Q: The target is urease accessory protein UreE: MQRVTTFIPAGAESGPVSGHVELTHDARHLRRKALKLADGGAVMLDLKEAVLFASGDRLVLEDGALIEIVAAPEELYEIRARDGLHIIELAWHLGNRHLPAQIETDRILILRDHVIRQMLNGLGATVSEIVAPFQPVRGAYHGDHHHDHGHGDHDHHGHHHHHD

The starting minibinder is: GDDEEDRRLARRAARLVAAFEELLRERAAGRGGSRRARRRFRRVDDELFPAYQELKRRRPDDPERRRLYRRMERALIRGL

Structure prediction before any mutation:
């Protein structure tokens, strides 16, 4: 099993890839782990620091071969707003719940949750069910070093209620 | 292990949802408007939502866990 200690970021030039691994968003925050390739082989990821891998990042094997990280499709809500101010307000409310969110100019993507769907409806959002790759925005770096594994329970958080 | 952690989560979730349901009853009875009542509501909601998310993530197919997280879901929606 080859060891991986470096990677090439998505968008950077490289040679052709020779394989890939599909990972959901919660499986892409990695430091040290055996990864099973799509073809049935395996590689040993062994980085100095944890990395939140993006779709298109390429792992560099010891023999120089490249293995692409591919974001697996996930069941999401697609959230659209009336205008540019409204989408900012929606993002702020989602952030108060500490939800992982993919934020784009004209839409926000989140994991499906019935409580959050009801909140968004009450805020006037348009919510649709889609299946798509999920690449949530990275959090600001600020001393949160104890949650260093890519499991989804790190998306739970406290909520501020100005419910009146 | 995982089984013990799951039981701890379920016990905490049950306590949180019971507390939140009591706060919802107090609000419905007109006793939820004071500063103290609003602080308690916010505190319990802030703990309840992450517990609900975690319970839903771990064991959606366990009937007892499914009943518990559905109860939490209903309470959270009523609190919106």
């Amino acid at each position: 099993m080859q060891r991986v200690t470096t990677f090439i970021p998505a968008g950077a030039e490289s040679g052709p890839v020779s394989g890939h691994v599909e990972l959901t968003h919660d499986a892409r925050h990695l430091r040290r782990k055996a990864l099973k390739l799509a073809d049935g082989g395996a590689v040993m990821l062994d980085l100095k620091e944890a990395v939140l891998f993006a779709s298109g990042d390429r792992l560099v094997l010891e023999d120089g071969a490249l293995i692409e990280i591919v974001a697996a499709p996930e069941e999401l809500y697609e959230i659209r707003a009336r205008d540019g101010l409204h989408i900012i307000e929606l993002a702020w409310h989602l952030g108060n719940r500490h939800l992982p969110a993919q934020i784009e100019t004209d839409r926000i993507l989140i994991l499906r949750d019935h409580v959050i769907r009801q909140m968004l409806n009450g805020l006037g959002a348009t919510v649709s069910e889609i299946v798509a790759p999920f690449q949530p925005v990275r959090g600001a770096y600020h001393g949160d070093h104890h949650h260093d594994h890519g499991h989804g329970d790190h998306d739970h958080h406290g909520h501020h209620h100005h419910h009146d | 292990g995982d089984d013990e952690e799951d039981r701890r989560l379920a016990r905490r979730a049950a306590r949180l949802v019971a507390a939140f349901e009591e706060l919802l009853r107090e609000r419905a009875a007109g006793r939820g408007g004071s500063r103290r009542a609003r602080r308690r509501f916010r505190r319990v909601d802030d703990e309840l939502f992450p517990a609900y998310q975690e319970l839903k993530r771990r064991r959606p197919d366990d009937p007892e866990r499914r009943r518990l997280y559905r109860r939490m879901e209903r309470a959270l929606i009523r609190g919106l």

A: All structures and effects on binding here are computed predictions, untested by experiment.

Q: What do the binder substitutions Arg27Ser and Asp46Gly do?

A: They are expected to hurt, so the starting design stays. Neither original residue has a steady target contact. Ser27, in helix 1, only grazes target His98, Gly46 gains nothing, and the binder sits differently. Glycine may loosen helix 2, though its effect isn't isolated.

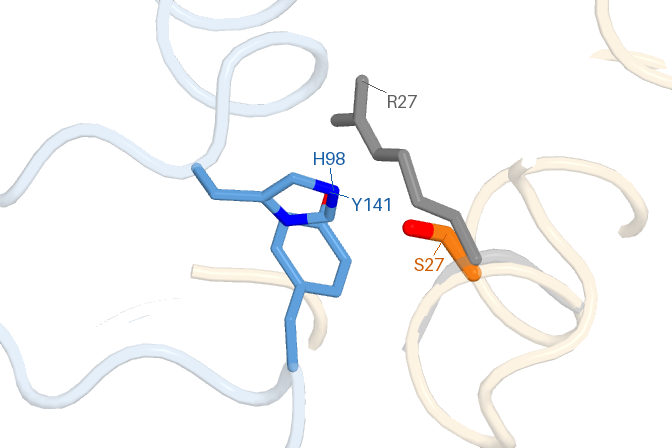
Arg27Ser with target His98 and Tyr141, showing the old side chain in gray, the new in orange and target residues in blue. Dashes in these pictures mark polar contacts in a single prediction; the text goes by what most predictions agree on, which may be fewer bonds.

Q: What about Arg27Gln, Phe41Ile, Tyr52Pro and Ile77Val?

A: This variant is expected to hurt badly. Originally, Tyr52 and Ile77 both rest against target Val115, with Ile77 also reaching Gln118. Now the binder cannot be placed reliably. Proline removes an aromatic ring and could distort helix 2, while valine shortens a contacting side chain.

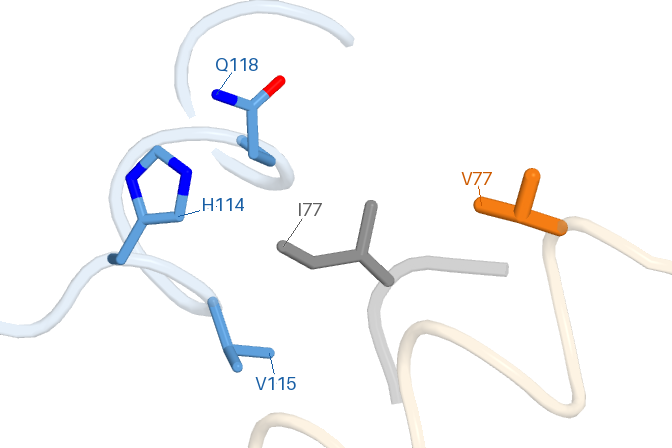
Ile77Val overlaid on the earlier pose, with target His114, Val115 and Gln118.

Q: And Glu73Pro with Leu80Ile?

A: The pair is expected to hurt greatly. Glu73 lies against target His114, and the terminal Leu80 against Gln118 and Met119, but no dependable complex emerges after the change. Proline may disrupt helix 3, and isoleucine's different branching may fit poorly.

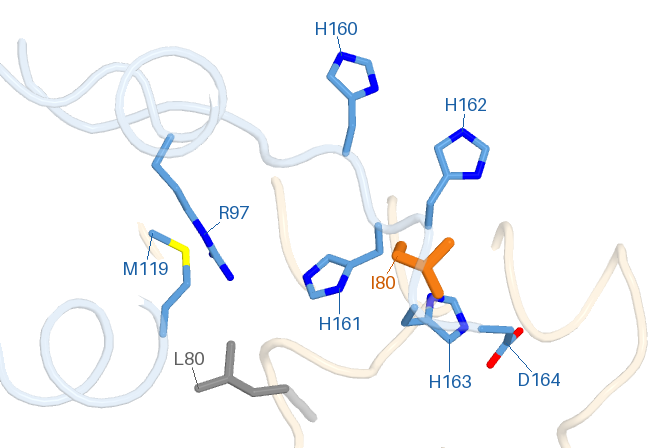
Leu80Ile on the earlier pose, with target Arg97, Met119 and His160 through Asp164.

Q: How do Asp46Tyr, Phe49Tyr, Arg57Ala and Glu73Ile fare?

A: They are expected to hurt severely. Phe49 normally nestles among target Arg97, Leu99, Asp113, Val115 and Ile116, while positions 46 and 57 have no steady partner. The variant's placement is uncertain. Tyrosine's hydroxyl may be awkward in that largely nonpolar patch, but replacing Glu73 could also matter.

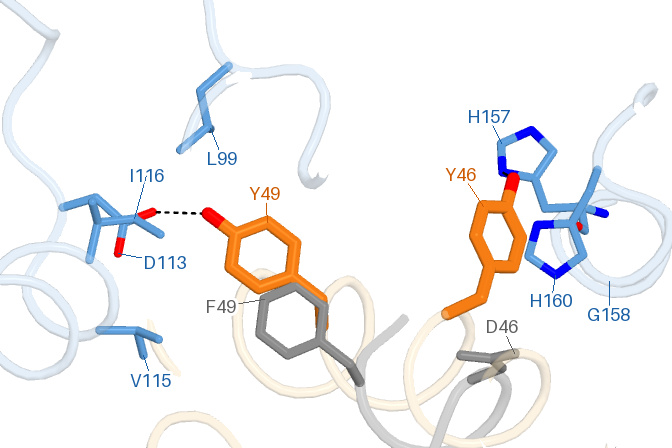
Phe49Tyr and Asp46Tyr, with target residues including Leu99, Asp113, Val115 and Ile116.

Q: What if Phe49Tyr comes with Arg27His, Asp45Glu and Pro50Glu?

A: That is also expected to hurt badly, leaving no clear binding arrangement. Besides altering Phe49, it lengthens Asp45, which forms a salt bridge with target Arg97. Glutamate keeps the charge but may put it in the wrong place.

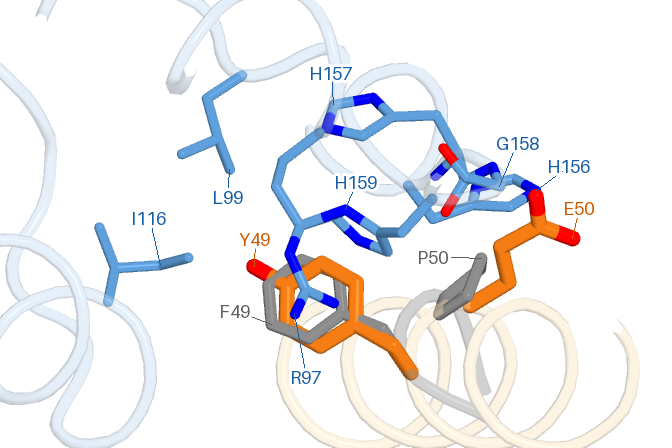
Phe49Tyr and Pro50Glu on the earlier pose, with target residues including Arg97, Leu99 and Ile116.

Q: What follows from Phe49Leu, Gln53Leu, Glu73Asp and Leu80Phe?

A: Binding is expected to be badly hurt. Each substitution alters an interface residue, and the new contacts can't be trusted. Leucine cannot reproduce Gln53's hydrogen bond to target Asp113, and at position 49 it may cover less surface than the ring.

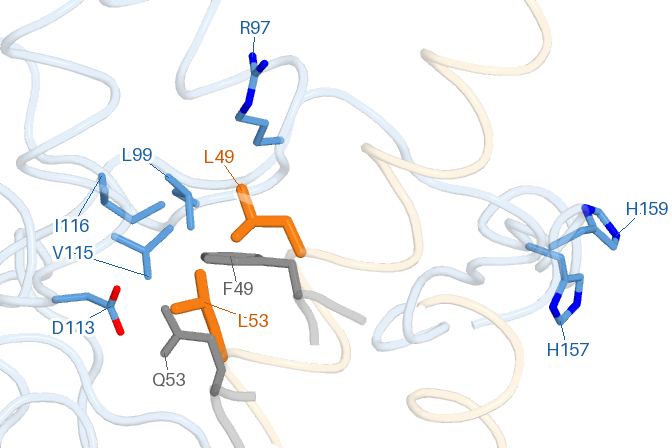
Phe49Leu and Gln53Leu, with target residues including Arg97, Leu99, Asp113 and Val115.

Q: And Phe41Tyr, Phe49Ile, Pro50Asp and Glu73Asp?

A: Together they are expected to hurt greatly, with no reliable fit. Only Phe49 and Glu73 have steady target contacts beforehand, so losing the ring or shortening the reach toward target His114 are plausible causes.

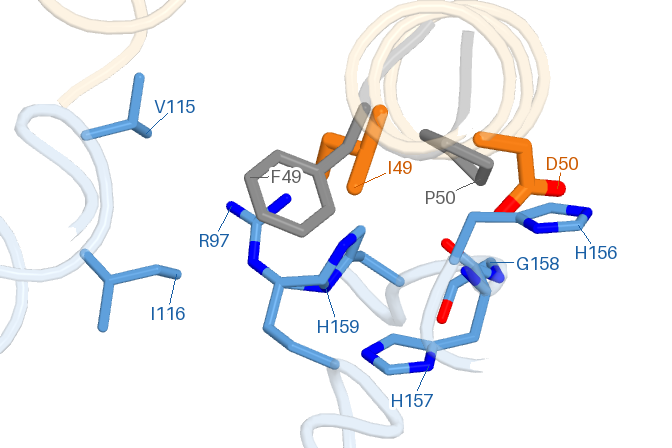
Phe49Ile and Pro50Asp on the earlier pose, with target residues including Arg97, Val115 and Ile116.

Q: What about Asp46Glu, Glu54Asp, Arg57Phe and Glu73Asp?

A: These too are expected to hurt severely, and the binder's position becomes unclear. Of the original residues, only Glu73 steadily touches the target. Aspartate may be too short to lie against His114, although no variant tests that alone.

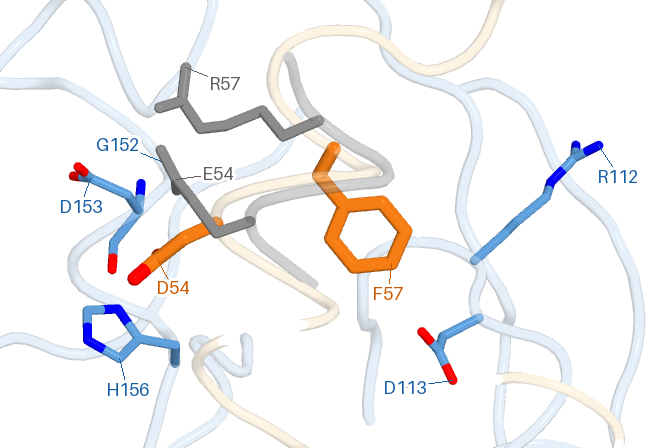
Arg57Phe and Glu54Asp on the earlier pose, with target residues including Arg112 and Asp113.

Q: How do Asp61Ser and Arg65Gln fare?

A: They are expected to help, and both carry forward into the best design so far. Neither position 61, in a loop, nor 65, in helix 3, holds a target contact before or after. The binder shifts, however: Tyr52 now hydrogen-bonds to target Asp113, which Phe49 no longer touches, and Lys56 to the backbone of target Arg112. The benefit may therefore be indirect.

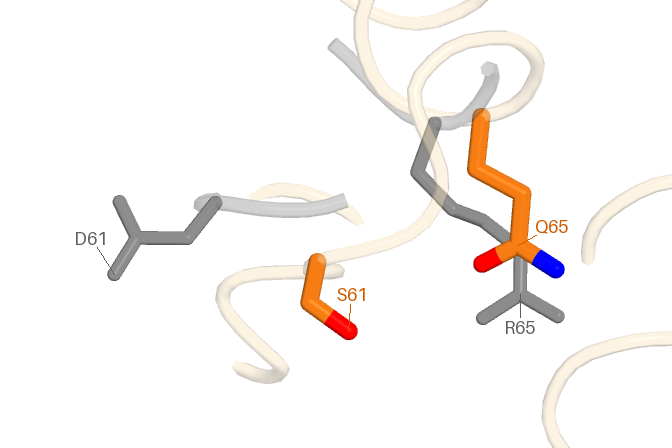
Asp61Ser and Arg65Gln, with no target residue close enough to draw.

Q: From there, what do Glu5Leu, Asp45Glu, Phe49Lys and Lys56Gln do?

A: They are expected to hurt badly, and no convincing complex remains. Lys49 would bring positive charge to a nonpolar patch beside target Arg97. Gln56 also lacks the charge behind Lys56's salt bridge with target Asp113. Either could contribute.

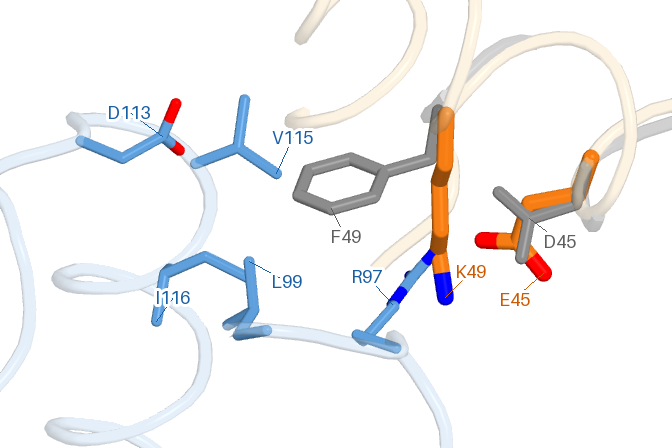
Phe49Lys and Asp45Glu on the earlier pose, with target Arg97, Leu99, Asp113, Val115 and Ile116.

Q: And Arg42Gln, Tyr52Trp, Lys56Gln and Ile77Val?

A: This combination is expected to hurt greatly. Tyr52, Lys56 and Ile77 engage the target between Arg112 and Gln118, whereas their replacements cannot be placed with confidence. Tryptophan is bulkier and lacks tyrosine's hydroxyl, which may compound the lost charge at 56 and the smaller side chain at 77.

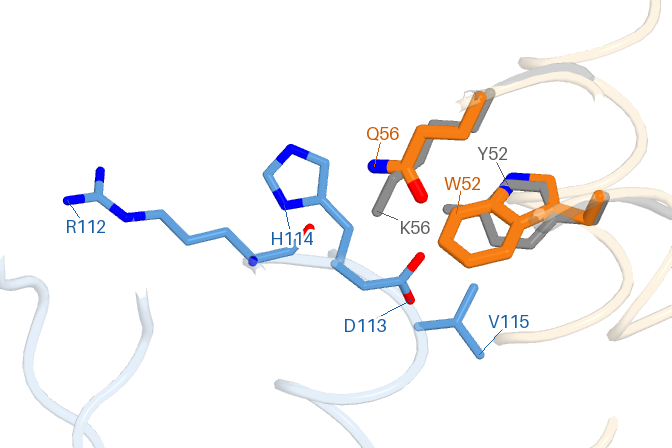
Tyr52Trp and Lys56Gln on the earlier pose, with target Arg112 through Val115.

Q: What comes of Phe49Tyr, Tyr52Arg, Glu73Trp and Leu80Lys?

A: It is expected to hurt severely. All are contact positions, and the resulting interface is unresolved. Arginine and lysine put charges where Tyr52 meets target Val115 and Leu80 meets target Met119, probably a poor match for those nonpolar partners.

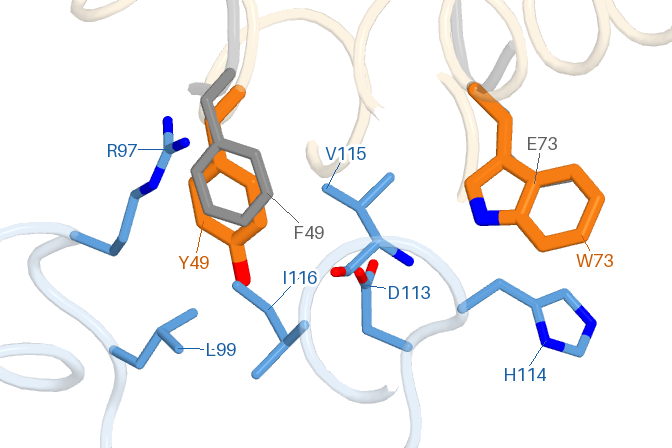
Phe49Tyr and Glu73Trp on the earlier pose, with target Arg97, Leu99 and Asp113 through Ile116.

Q: What about Ala14Glu and Ala18Glu?

A: Binding is expected to stay about the same, so they aren't kept. The binder shifts, but these helix 1 positions have no lasting target contact as either residue, which may explain why the added charge is tolerated.

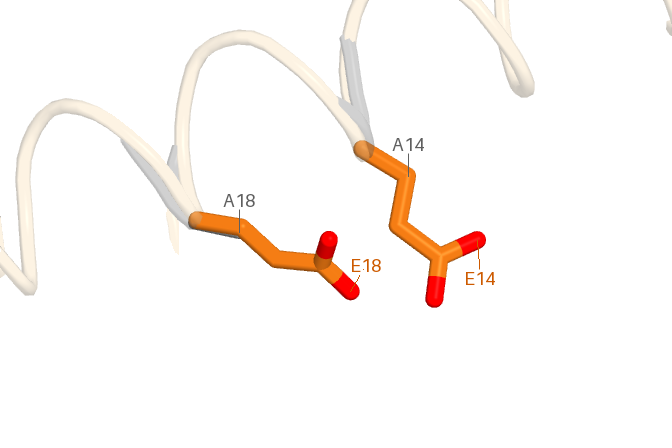
Ala14Glu and Ala18Glu, with no target residue near enough to show.

Q: And Glu5Thr with Leu76His?

A: The pair is expected to hurt badly, leaving the binding arrangement uncertain. Glu5 has no steady partner, while Leu76, in helix 3, presses against target Val115. The likelier cause is the more polar histidine fitting poorly against valine.

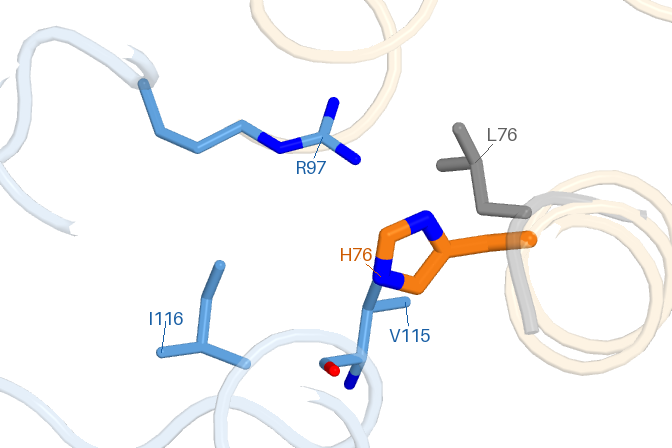
Leu76His on the earlier pose, with target Arg97, Val115 and Ile116.

Q: How do Arg8Glu, Pro50Ala, Leu55Met and Arg66Gln fare?

A: They are expected to help, making this the best design so far. None steadily touches the target before or after, so their contacts don't explain the gain. Replacing proline might stabilize helix 2 beside Phe49, but no single substitution can take the credit.

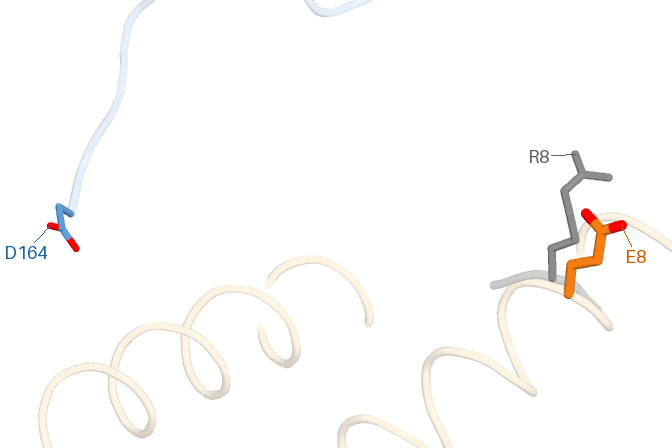
Arg8Glu with target Asp164.

Q: On that design, what do Arg57Tyr and Leu76Gly do?

A: They are expected to hurt greatly, and the binder has no dependable placement. Arg57 has no steady contact to lose, but glycine removes the side chain that meets target Val115 and may weaken helix 3. As with histidine, this suggests Leu76 matters.

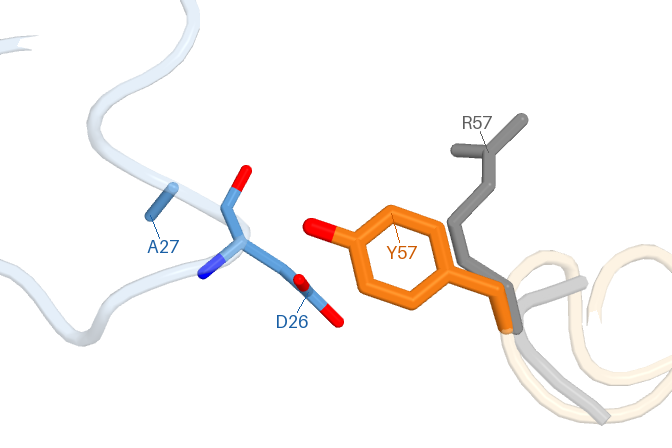
Arg57Tyr on the earlier pose, with target Asp26 and Ala27.

Q: Which design is best overall?

A: The one carrying Arg8Glu, Pro50Ala, Leu55Met, Asp61Ser, Arg65Gln and Arg66Gln: GDDEEDRELARRAARLVAAFEELLRERAAGRGGSRRARRRFRRVDDELFAAYQEMKRRRPSDPEQQRLYRRMERALIRGL

Together these are expected to help greatly relative to the start, and the interface is modelled with confidence.

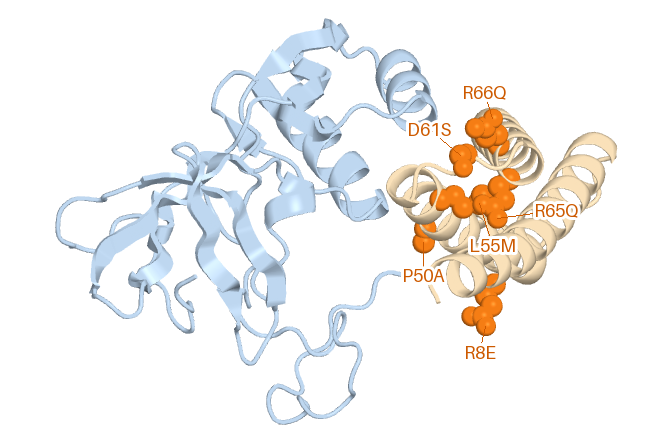
The whole final complex, with the target pale blue, the binder pale orange and side chains that differ from the start as orange spheres.

Q: What does this target want from a binder?

A: The predictions favor nonpolar packing around target Val115, bordered by polar contacts. On binder helix 2, that means phenylalanine at 49 against target Arg97, Leu99, Val115 and Ile116, and tyrosine at 52 against Asp113 and Val115. The binder's aliphatic Leu76, Ile77 and Leu80 cover target Val115, Gln118 and Met119, while its Glu73 rests against His114.

At the border, they favor acidic Asp45 for target Arg97, hydrogen-bonding Gln53 for target Asp113, and positive Lys56 for both Asp113 and the Arg112 backbone. Binder Arg42 also pairs with target Asp164 in the final model.

They disfavor proline or glycine at helical contact positions, added polarity in the nonpolar patch, and resized contact residues, though all these substitutions come in combinations. The predicted gains come from keeping the contacting residues and changing positions outside the interface.